The target was a tail protein from a viral metagenome.

Target sequence: MGKINVAHPDLVGGAVTALHSHAGGGGGLVSYYAESPGDDSSNSTSWQTKLSLLVEEAGDYLVQWTYELRGSSTTYHRRSRVVHASFGETELANAQMEPRDNAPVEWMACSGFRKVALAVNDTIRIDYCSENATGTAYIRYAAICIIKL

Starting antibody Fv, numbered sequentially along each chain: VH: EVQLQESGPSLVKPSQTLSLTCSVTGDSISEDLWSWIRKFPGNKLEYMGYIYLPSQIYYHPSLKSRISITRDTSKNQHYLQLSSVTTEDTATYYCANNQMPYWGEGTLVTVSA VL: DIVLTQSPATLSVTPGDSVSLSCRASQSIGRYLHWYQQKSHESPRLLIKYPDELESGIPSRFSGSGSGTDFTLSINSVETEDFGMYFCQQGGAGSLTFGGGTKLEIK

Computed backbone of the complex, before any changes:
Amino acid sequence: MGKINVAHPDLVGGAVTALHSHAGGGGGLVSYYAESPGDDSSNSTSWQTKLSLLVEEAGDYLVQWTYELRGSSTTYHRRSRVVHASFGETELANAQMEPRDNAPVEWMACSGFRKVALAVNDTIRIDYCSENATGTAYIRYAAICIIKL
Amino acid sequence: EVQLQESGPSLVKPSQTLSLTCSVTGDSISEDLWSWIRKFPGNKLEYMGYIYLPSQIYYHPSLKSRISITRDTSKNQHYLQLSSVTTEDTATYYCANNQMPYWGEGTLVTVSA
Amino acid sequence: DIVLTQSPATLSVTPGDSVSLSCRASQSIGRYLHWYQQKSHESPRLLIKYPDELESGIPSRFSGSGSGTDFTLSINSVETEDFGMYFCQQGGAGSLTFGGGTKLEIK
């Protein structure tokens, strides 16, 4: 087994609970999946990684993600992004949640997809942070699924 | 700009363990993939392996029984250990970031009695 | 492992000459091939990512082409600072591998 696809260590930083791939050649799809469903939080204004998926086979992929984001403050935004990291970083998505008056604890669902050319050892990441250290950003139910086209 | 610097002993005796440190500045090692590569006399390059945060490791199959790559995020360092070395492990050792746009300066390690 | 075969092993030229360096893969690696330059007493420097994307700061006299199994690095009008080793590297399949290198030297 390679890195993620075969004898996975779970994809922790967190609780990665399921990994699988389907090699081509037998008529199946090549896909990779990682998740970090648990609640994590940070008051950092620097990007914190919630979930990262390592690419083990190069090709063109449909990259798909989902997560839920909330904050603890009615004043400061909570931020998230989805990043393709290769020789450099390219943001595939960026989301910033403006707080609601009197109800900062509600979860916002974030999901999307992109067609991306990926190389061996590229990564797809979900990052989050708070706009200000006095606020806390919370993130849960993060998942990334990539399917080779 | 990411900068990488290898350090460790330049001379190691056969059967001992080669231990090297890669110090990284200008970026945090906690969220990326960090590689070790070596160049033999005669200019042959070999990709030795990586540590990918948080805990995923890859080792080249020819080295798998002898190699260990670890890290200390509080010091922003990652480490290479290669056990049971022979003179065939004499090489310049480099660390690099993911996809290897940036390499350290390299450190020559000679294995001899 | 995918074997990358570089040719020629050594290329002796006069500054101003135009040259081409070859890298051949033992199986198709698509466009996932990169080129590095290594001068004496220096670390490898990324020149071209993918066959034809020049890295920032690399002079336009360098160019690359190819896909699948056959790749070429070209230098139009070699300058004295270009002498050194050139390596190809693949990231398309299996373990990352490097070619054996081409030494570009002054005639």

All structures and effects of sequence changes were computed predictions, not measurements.

## Trial 1

The starting design, the initial baseline, received heavy Y52F + light K49E + light L96K. Heavy Y52 had hydrogen-bonded to target S52 and lain against target L54 and T123, while light K49 and L96 had contacted target F87 and V120, respectively. These replacements sharply reduced predicted binding. No reliable pose emerged, so contacts could not show whether the lost hydroxyl or the altered charges were responsible.

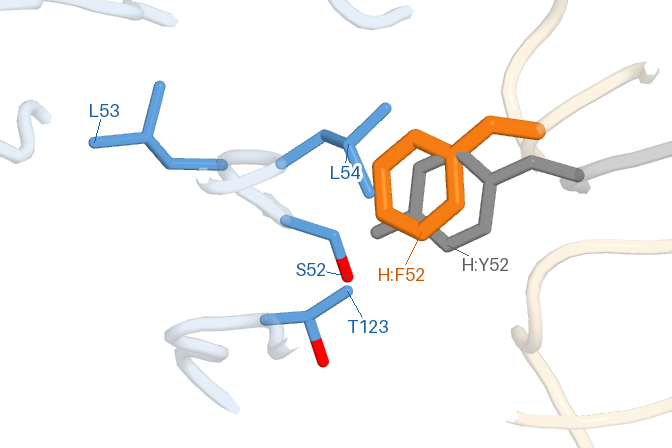
Heavy Y52F with target S52, L53, L54 and T123 (old side chain gray, new orange, target blue). Here and below, any dashes link polar atoms that lie close in one sampled model; some don't hold up in repeat predictions, and the text doesn't count them.

## Trial 2

Heavy P54Y + light Y50I replaced a proline lacking stable target contact and a tyrosine resting on target F87. Given this pair, binding was expected to be essentially unaltered, and the baseline was retained. In a shifted pose, heavy Y54 reached target V16 and light I50 still met target F87, but light L96 left target V120. Gains and losses may have cancelled.

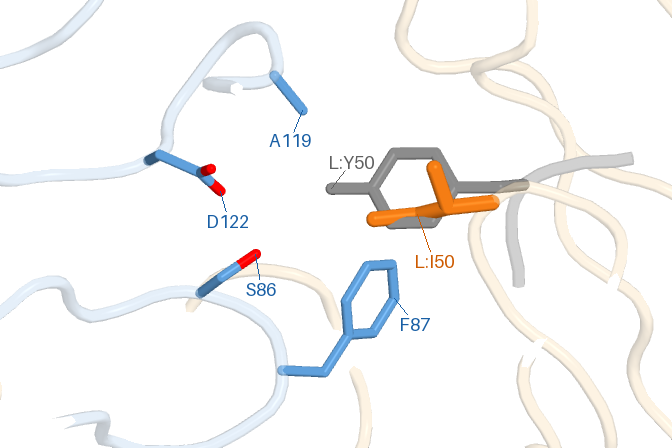
Light Y50I with target S86, F87, A119 and D122.

## Trial 3

Heavy P54Y alone replaced the same non-contacting proline. It appeared to leave predicted affinity higher and was carried forward. The pose shifted, and although heavy Y54 only grazed target V16, heavy Y52 gained a hydrogen bond to the backbone of target L54. The benefit may therefore have come from reseating CDR-H2, and light Y50I had probably offset it in trial 2.

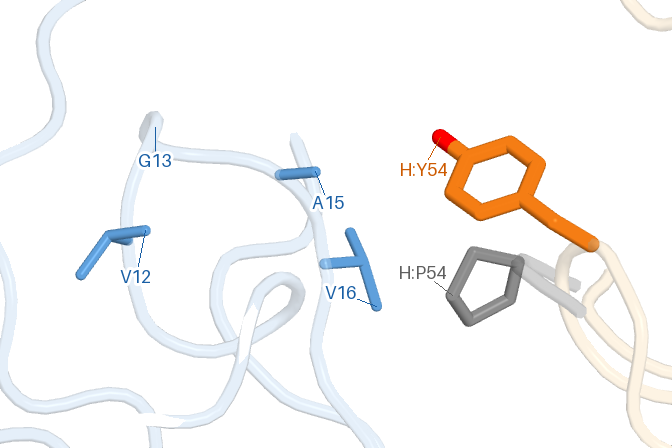
Heavy P54Y with target V12, G13, A15 and V16.

## Trial 4

Heavy L33F + heavy Y52F + light Y32F altered a leucine touching target N121 and tyrosines hydrogen-bonded to the backbone of target S52–L54 and of target G59 and L118, respectively. The computed verdict on binding was strongly unfavorable, and the baseline stood. All the phenylalanines contacted the target, but the tyrosine hydrogen bonds disappeared, as did that from heavy N98 to target N121. The missing hydroxyls were a plausible cause, although no replacement was isolated.

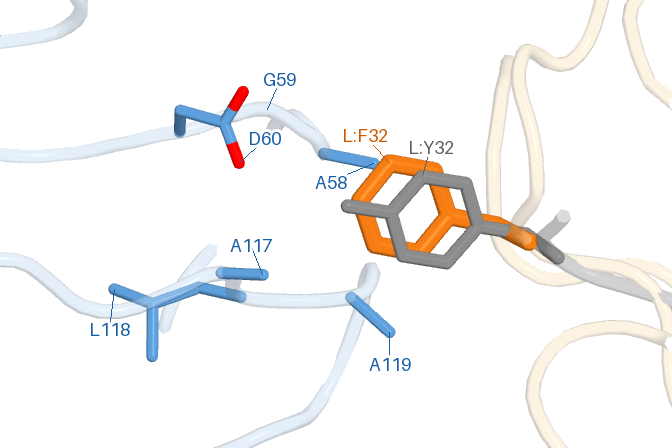
Light Y32F with target A58–D60 and A117–A119.

## Trial 5

Heavy Y50S + light Y32W changed the tyrosine lying against target L54 and N121 and the one bonded to target G59 and L118. This variant was expected to bind far more weakly than the baseline and was dropped. Heavy S50 scarcely reached target N121, light W32 lost the bond to target G59, and heavy Y52 lost its bonds to target S52 and L54. Removing the ring at heavy 50 may have unsettled CDR-H2, while tryptophan could not reproduce tyrosine's hydroxyl.

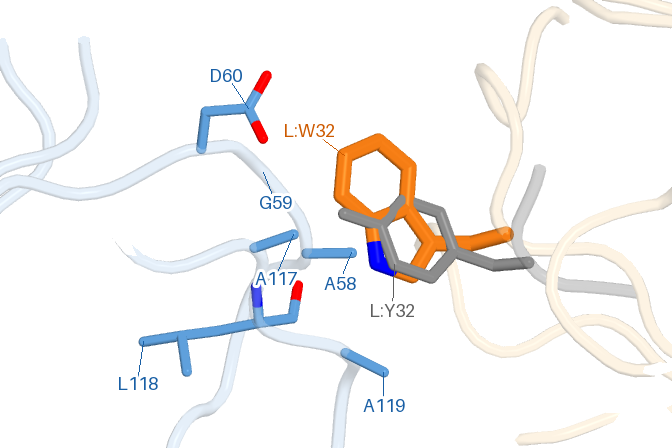
Light Y32W with target A58–D60 and A117–A119.

## Trial 6

The replacements were heavy Q99G + light G91S. Heavy Q99 had contacted target S86, F87 and N121 and hydrogen-bonded to target V120 and D122; light G91 had shared a backbone hydrogen bond with target V120. The prediction: little change in binding, and no new baseline. Heavy G99 lost the glutamine's bonds, whereas light S91 kept the backbone bond. New contacts, including heavy Y47 with target N121 and heavy D32 with target R125, may have compensated.

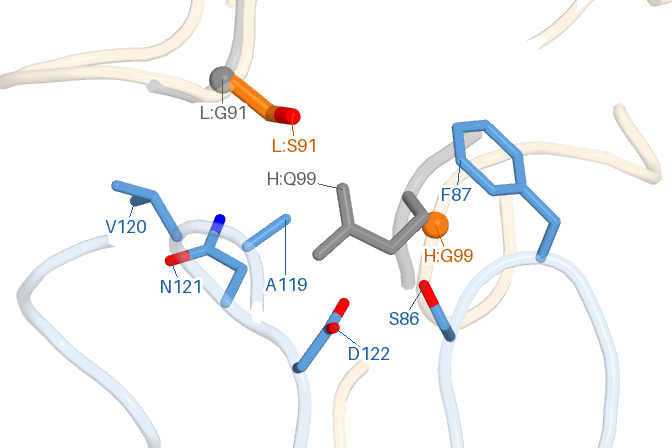
Heavy Q99G + light G91S with target S86, F87 and A119–D122.

## Trial 7

Heavy Y52D + heavy Q99G + light G91S repeated that pair and also replaced the tyrosine bonded along target S52–L54. The set greatly reduced modelled binding and was discarded. No dependable pose was obtained, but comparison with trial 6 implicated heavy Y52D. A short, charged aspartate probably could neither reach the strand's backbone nor cover hydrophobic target L54.

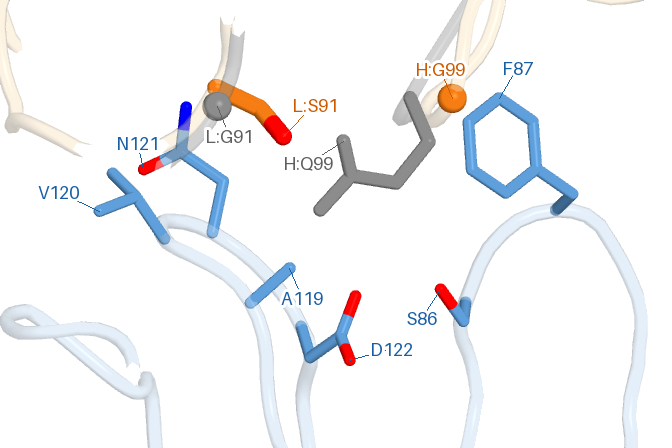
Heavy Q99G + light G91S, with the variant superimposed on the earlier design's pose, beside target S86, F87 and A119–D122.

## Trial 8

Heavy N98Q lengthened a CDR-H3 residue that had touched target N121 and hydrogen-bonded to its backbone. Given this replacement, binding was expected to be about the same, and the baseline was kept. Heavy Q98 preserved that bond and added others to target T123 and the backbone of target A85. The extra reach brought no clear benefit, perhaps because a more flexible side chain costs more to immobilize.

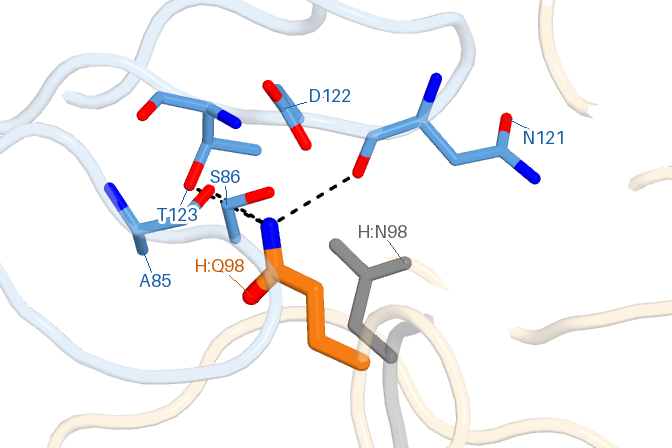
Heavy N98Q with target A85, S86 and N121–T123.

## Trial 9

Heavy N98Q + light G92A paired the same replacement beside target N121 with one at a CDR-L3 glycine that had grazed target A58 and V120. The pair appeared to leave predicted affinity higher, and both entered the baseline. Heavy Q98 bonded as in trial 8, light A92 remained marginal, and light G91 lost its bond to target V120. Comparison with trial 8 credited light G92A, at least alongside heavy Q98. The contacts did not explain the gain, though alanine may have stiffened the loop.

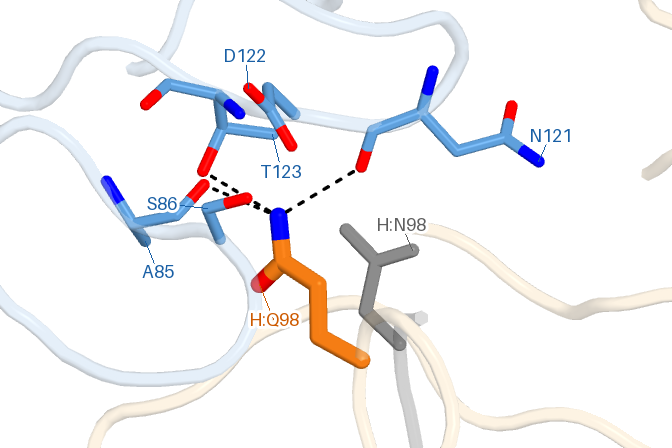
Heavy N98Q beside target A85, S86 and N121–T123.

## Trial 10

Heavy L53F + heavy Q99G replaced a leucine just reaching target S52 and the glutamine bonded to target V120 and D122. The computed verdict on binding was neutral, and neither was adopted. The glutamine's bonds again vanished, while heavy F53 settled against target T49, heavy Y54 bonded to the backbone of target S52, and heavy D32 formed a salt bridge with target R125. These gains may have balanced the loss.

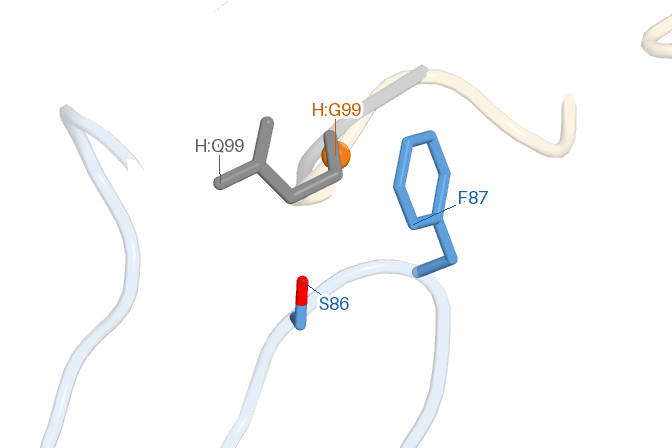
Heavy Q99G with target S86 and F87, the old binder superimposed on the new pose.

## Trial 11

Heavy Y50R + light Y32K + light A92L changed, respectively, the ring against target L54 and N121, the tyrosine bonded to target G59 and L118, and the alanine near target A58 and V120. Binding was expected to be far weaker than that of the baseline, which was retained. Heavy R50 and light K32 made only glancing contacts, and light L92 gained none. Flexible, charged side chains were probably poor substitutes for the rings, although individual effects were unresolved.

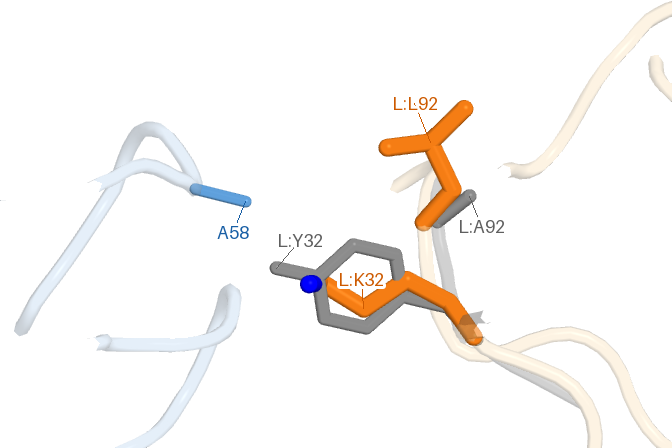
Light Y32K + light A92L with target A58, the old binder superimposed on the new pose.

## Trial 12

Heavy Y50V + light G91T + light L96Y replaced the same heavy-chain ring, a glycine skirting target A58, A119 and V120, and a leucine grazing target N121. The prediction: a much worse binder, which was not kept. Light T91 and Y96 both bonded to the backbone of target V120, but the pose moved, and heavy Y52 and Q98 lost their bonds to target L54 and A85, respectively. Less bulk at heavy 50 and more in CDR-L3 may have displaced the antibody.

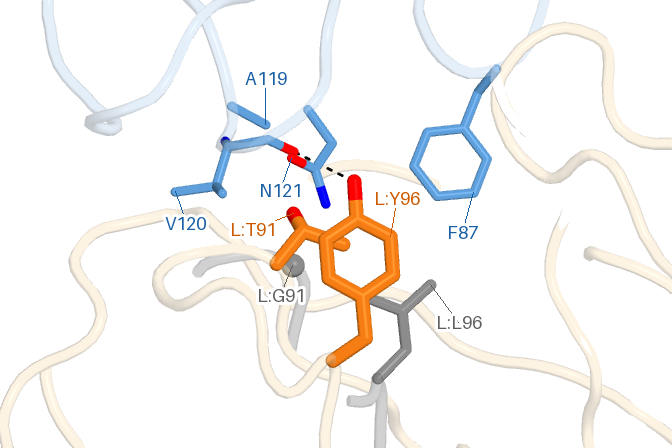
Light G91T + light L96Y with target F87 and A119–N121.

## Trial 13

Heavy E31K + heavy L53F + light G91S changed residues in only slight contact: the first with target E89 and R125, the second with target S52, and the third with target A58, A119 and V120. Together they boosted predicted binding and were carried forward. Heavy K31 formed a salt bridge with target E89, despite nearby target R81 and R125, and heavy D32 paired with target R125. Heavy F53 lay against target T49 and S52, and light S91 restored the backbone bond to target V120. Charge pairing and fuller packing plausibly helped, but no single replacement could be credited.

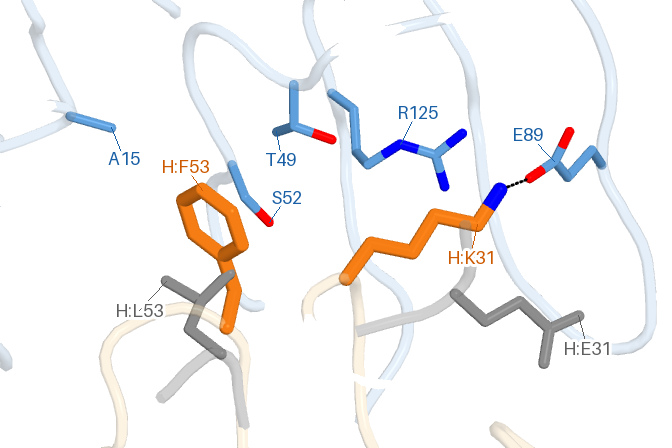
Heavy L53F + heavy E31K with target A15, T49, S52, E89 and R125, the old binder superimposed on the new pose.

## Trial 14

Light R31L replaced a CDR-L1 arginine that had brushed target A117. Given this replacement, binding was expected to be essentially unaltered, and the baseline stood. Light L31 made no persistent target contact, suggesting a peripheral position whose charge mattered little.

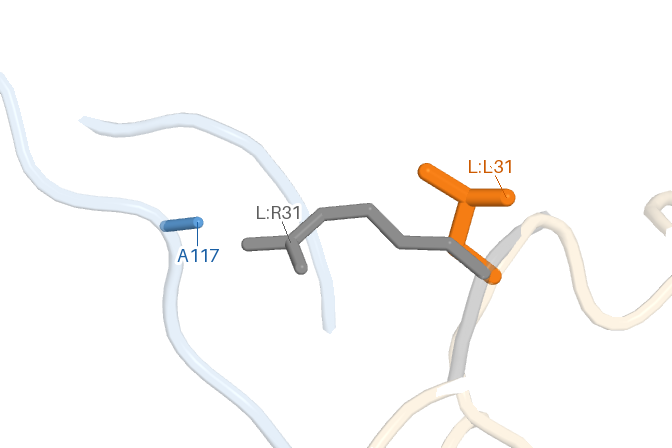
Light R31L with target A117.

## Trial 15

Heavy Y50F + heavy P101T altered residues resting on target N121 and F87, respectively. The pair appeared to leave predicted affinity about where it was and was not adopted. Heavy F50 contacted target L54 and N121, and heavy T101 hydrogen-bonded to the backbone of target F87. Set against the serine, arginine and valine variants, this suggested that the ring at heavy 50 mattered more than its hydroxyl.

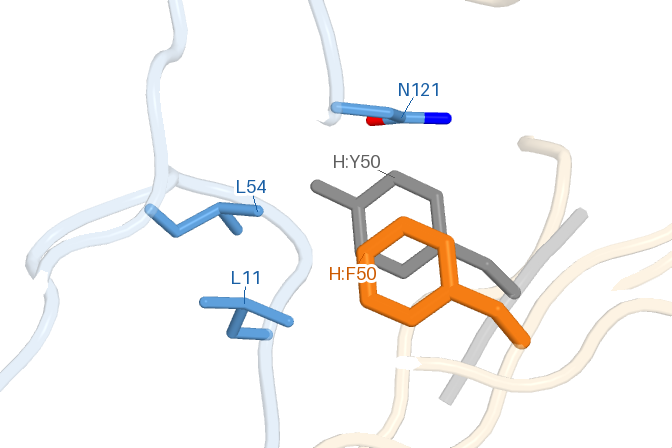
Heavy Y50F with target L11, L54 and N121.

## Trial 16

Heavy S55V + light Y32R replaced a serine grazing target H8 and the tyrosine bonded to target G59 and L118. The computed verdict on binding was unfavorable, and the baseline was retained. Heavy V55 had no stable contact. Light R32 kept the hydrogen bonds and added a salt bridge to target D60, but no longer packed against target L118. The salt bridge may not have repaid the loss of the ring, although heavy S55V could also have contributed.

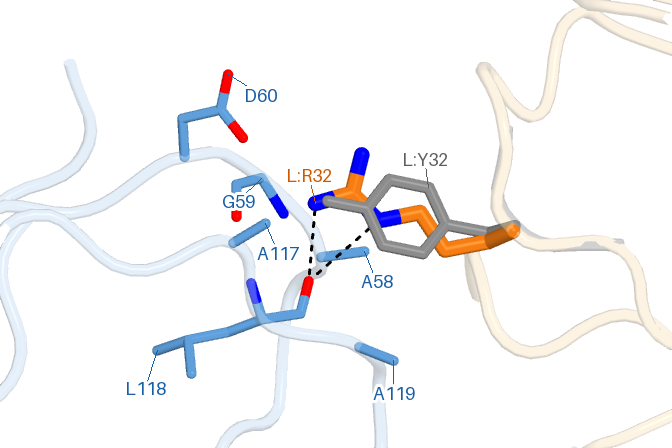
Light Y32R with target A58–D60 and A117–A119.

## Final design and target preferences

The best design came from trial 13 and was predicted to bind far better than the start. It carried heavy E31K + heavy L53F + heavy P54Y + heavy N98Q + light G91S + light G92A.

Final sequence: VH: EVQLQESGPSLVKPSQTLSLTCSVTGDSISKDLWSWIRKFPGNKLEYMGYIYFYSQIYYHPSLKSRISITRDTSKNQHYLQLSSVTTEDTATYYCANQQMPYWGEGTLVTVSA VL: DIVLTQSPATLSVTPGDSVSLSCRASQSIGRYLHWYQQKSHESPRLLIKYPDELESGIPSRFSGSGSGTDFTLSINSVETEDFGMYFCQQSAAGSLTFGGGTKLEIK

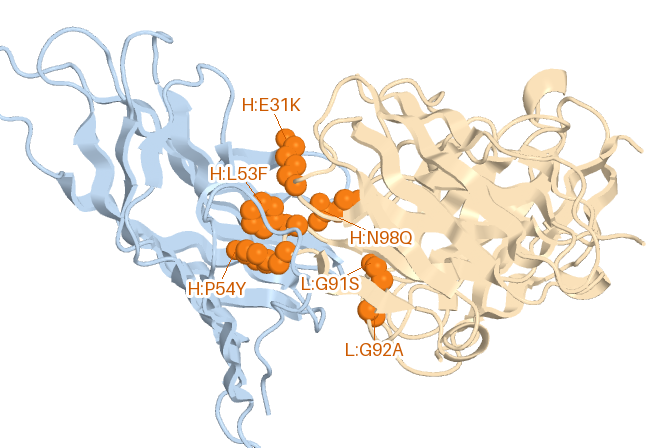
The whole final complex, with the target pale blue, the binder pale orange and side chains differing from the start as orange spheres.

The predictions favored tyrosine at heavy 52 and light 32, where a ring could cover the surface while its hydroxyl bonded to the target backbone, at S52 and L54 and at G59 and L118, respectively. They also favored aromatic residues at heavy 50, 53 and 54, with heavy Y54 ultimately contacting target V6, T17, L19 and S52. Heavy K31 and D32 complemented target E89 and R125. Glutamines at heavy 98 and 99 bonded along target V120–T123, although glycine at heavy 99 was tolerated in some combinations. Small residues at light 91 and 92 suited backbone bonding to target V120 and A58, while heavy P101 and light H34, L46, K49 and Y50 surrounded target F87.

Mostly on the evidence of combined replacements, the predictions disfavored replacing heavy Y52 or light Y32, removing the ring at heavy 50, and introducing bulky or charged side chains into CDR-L3.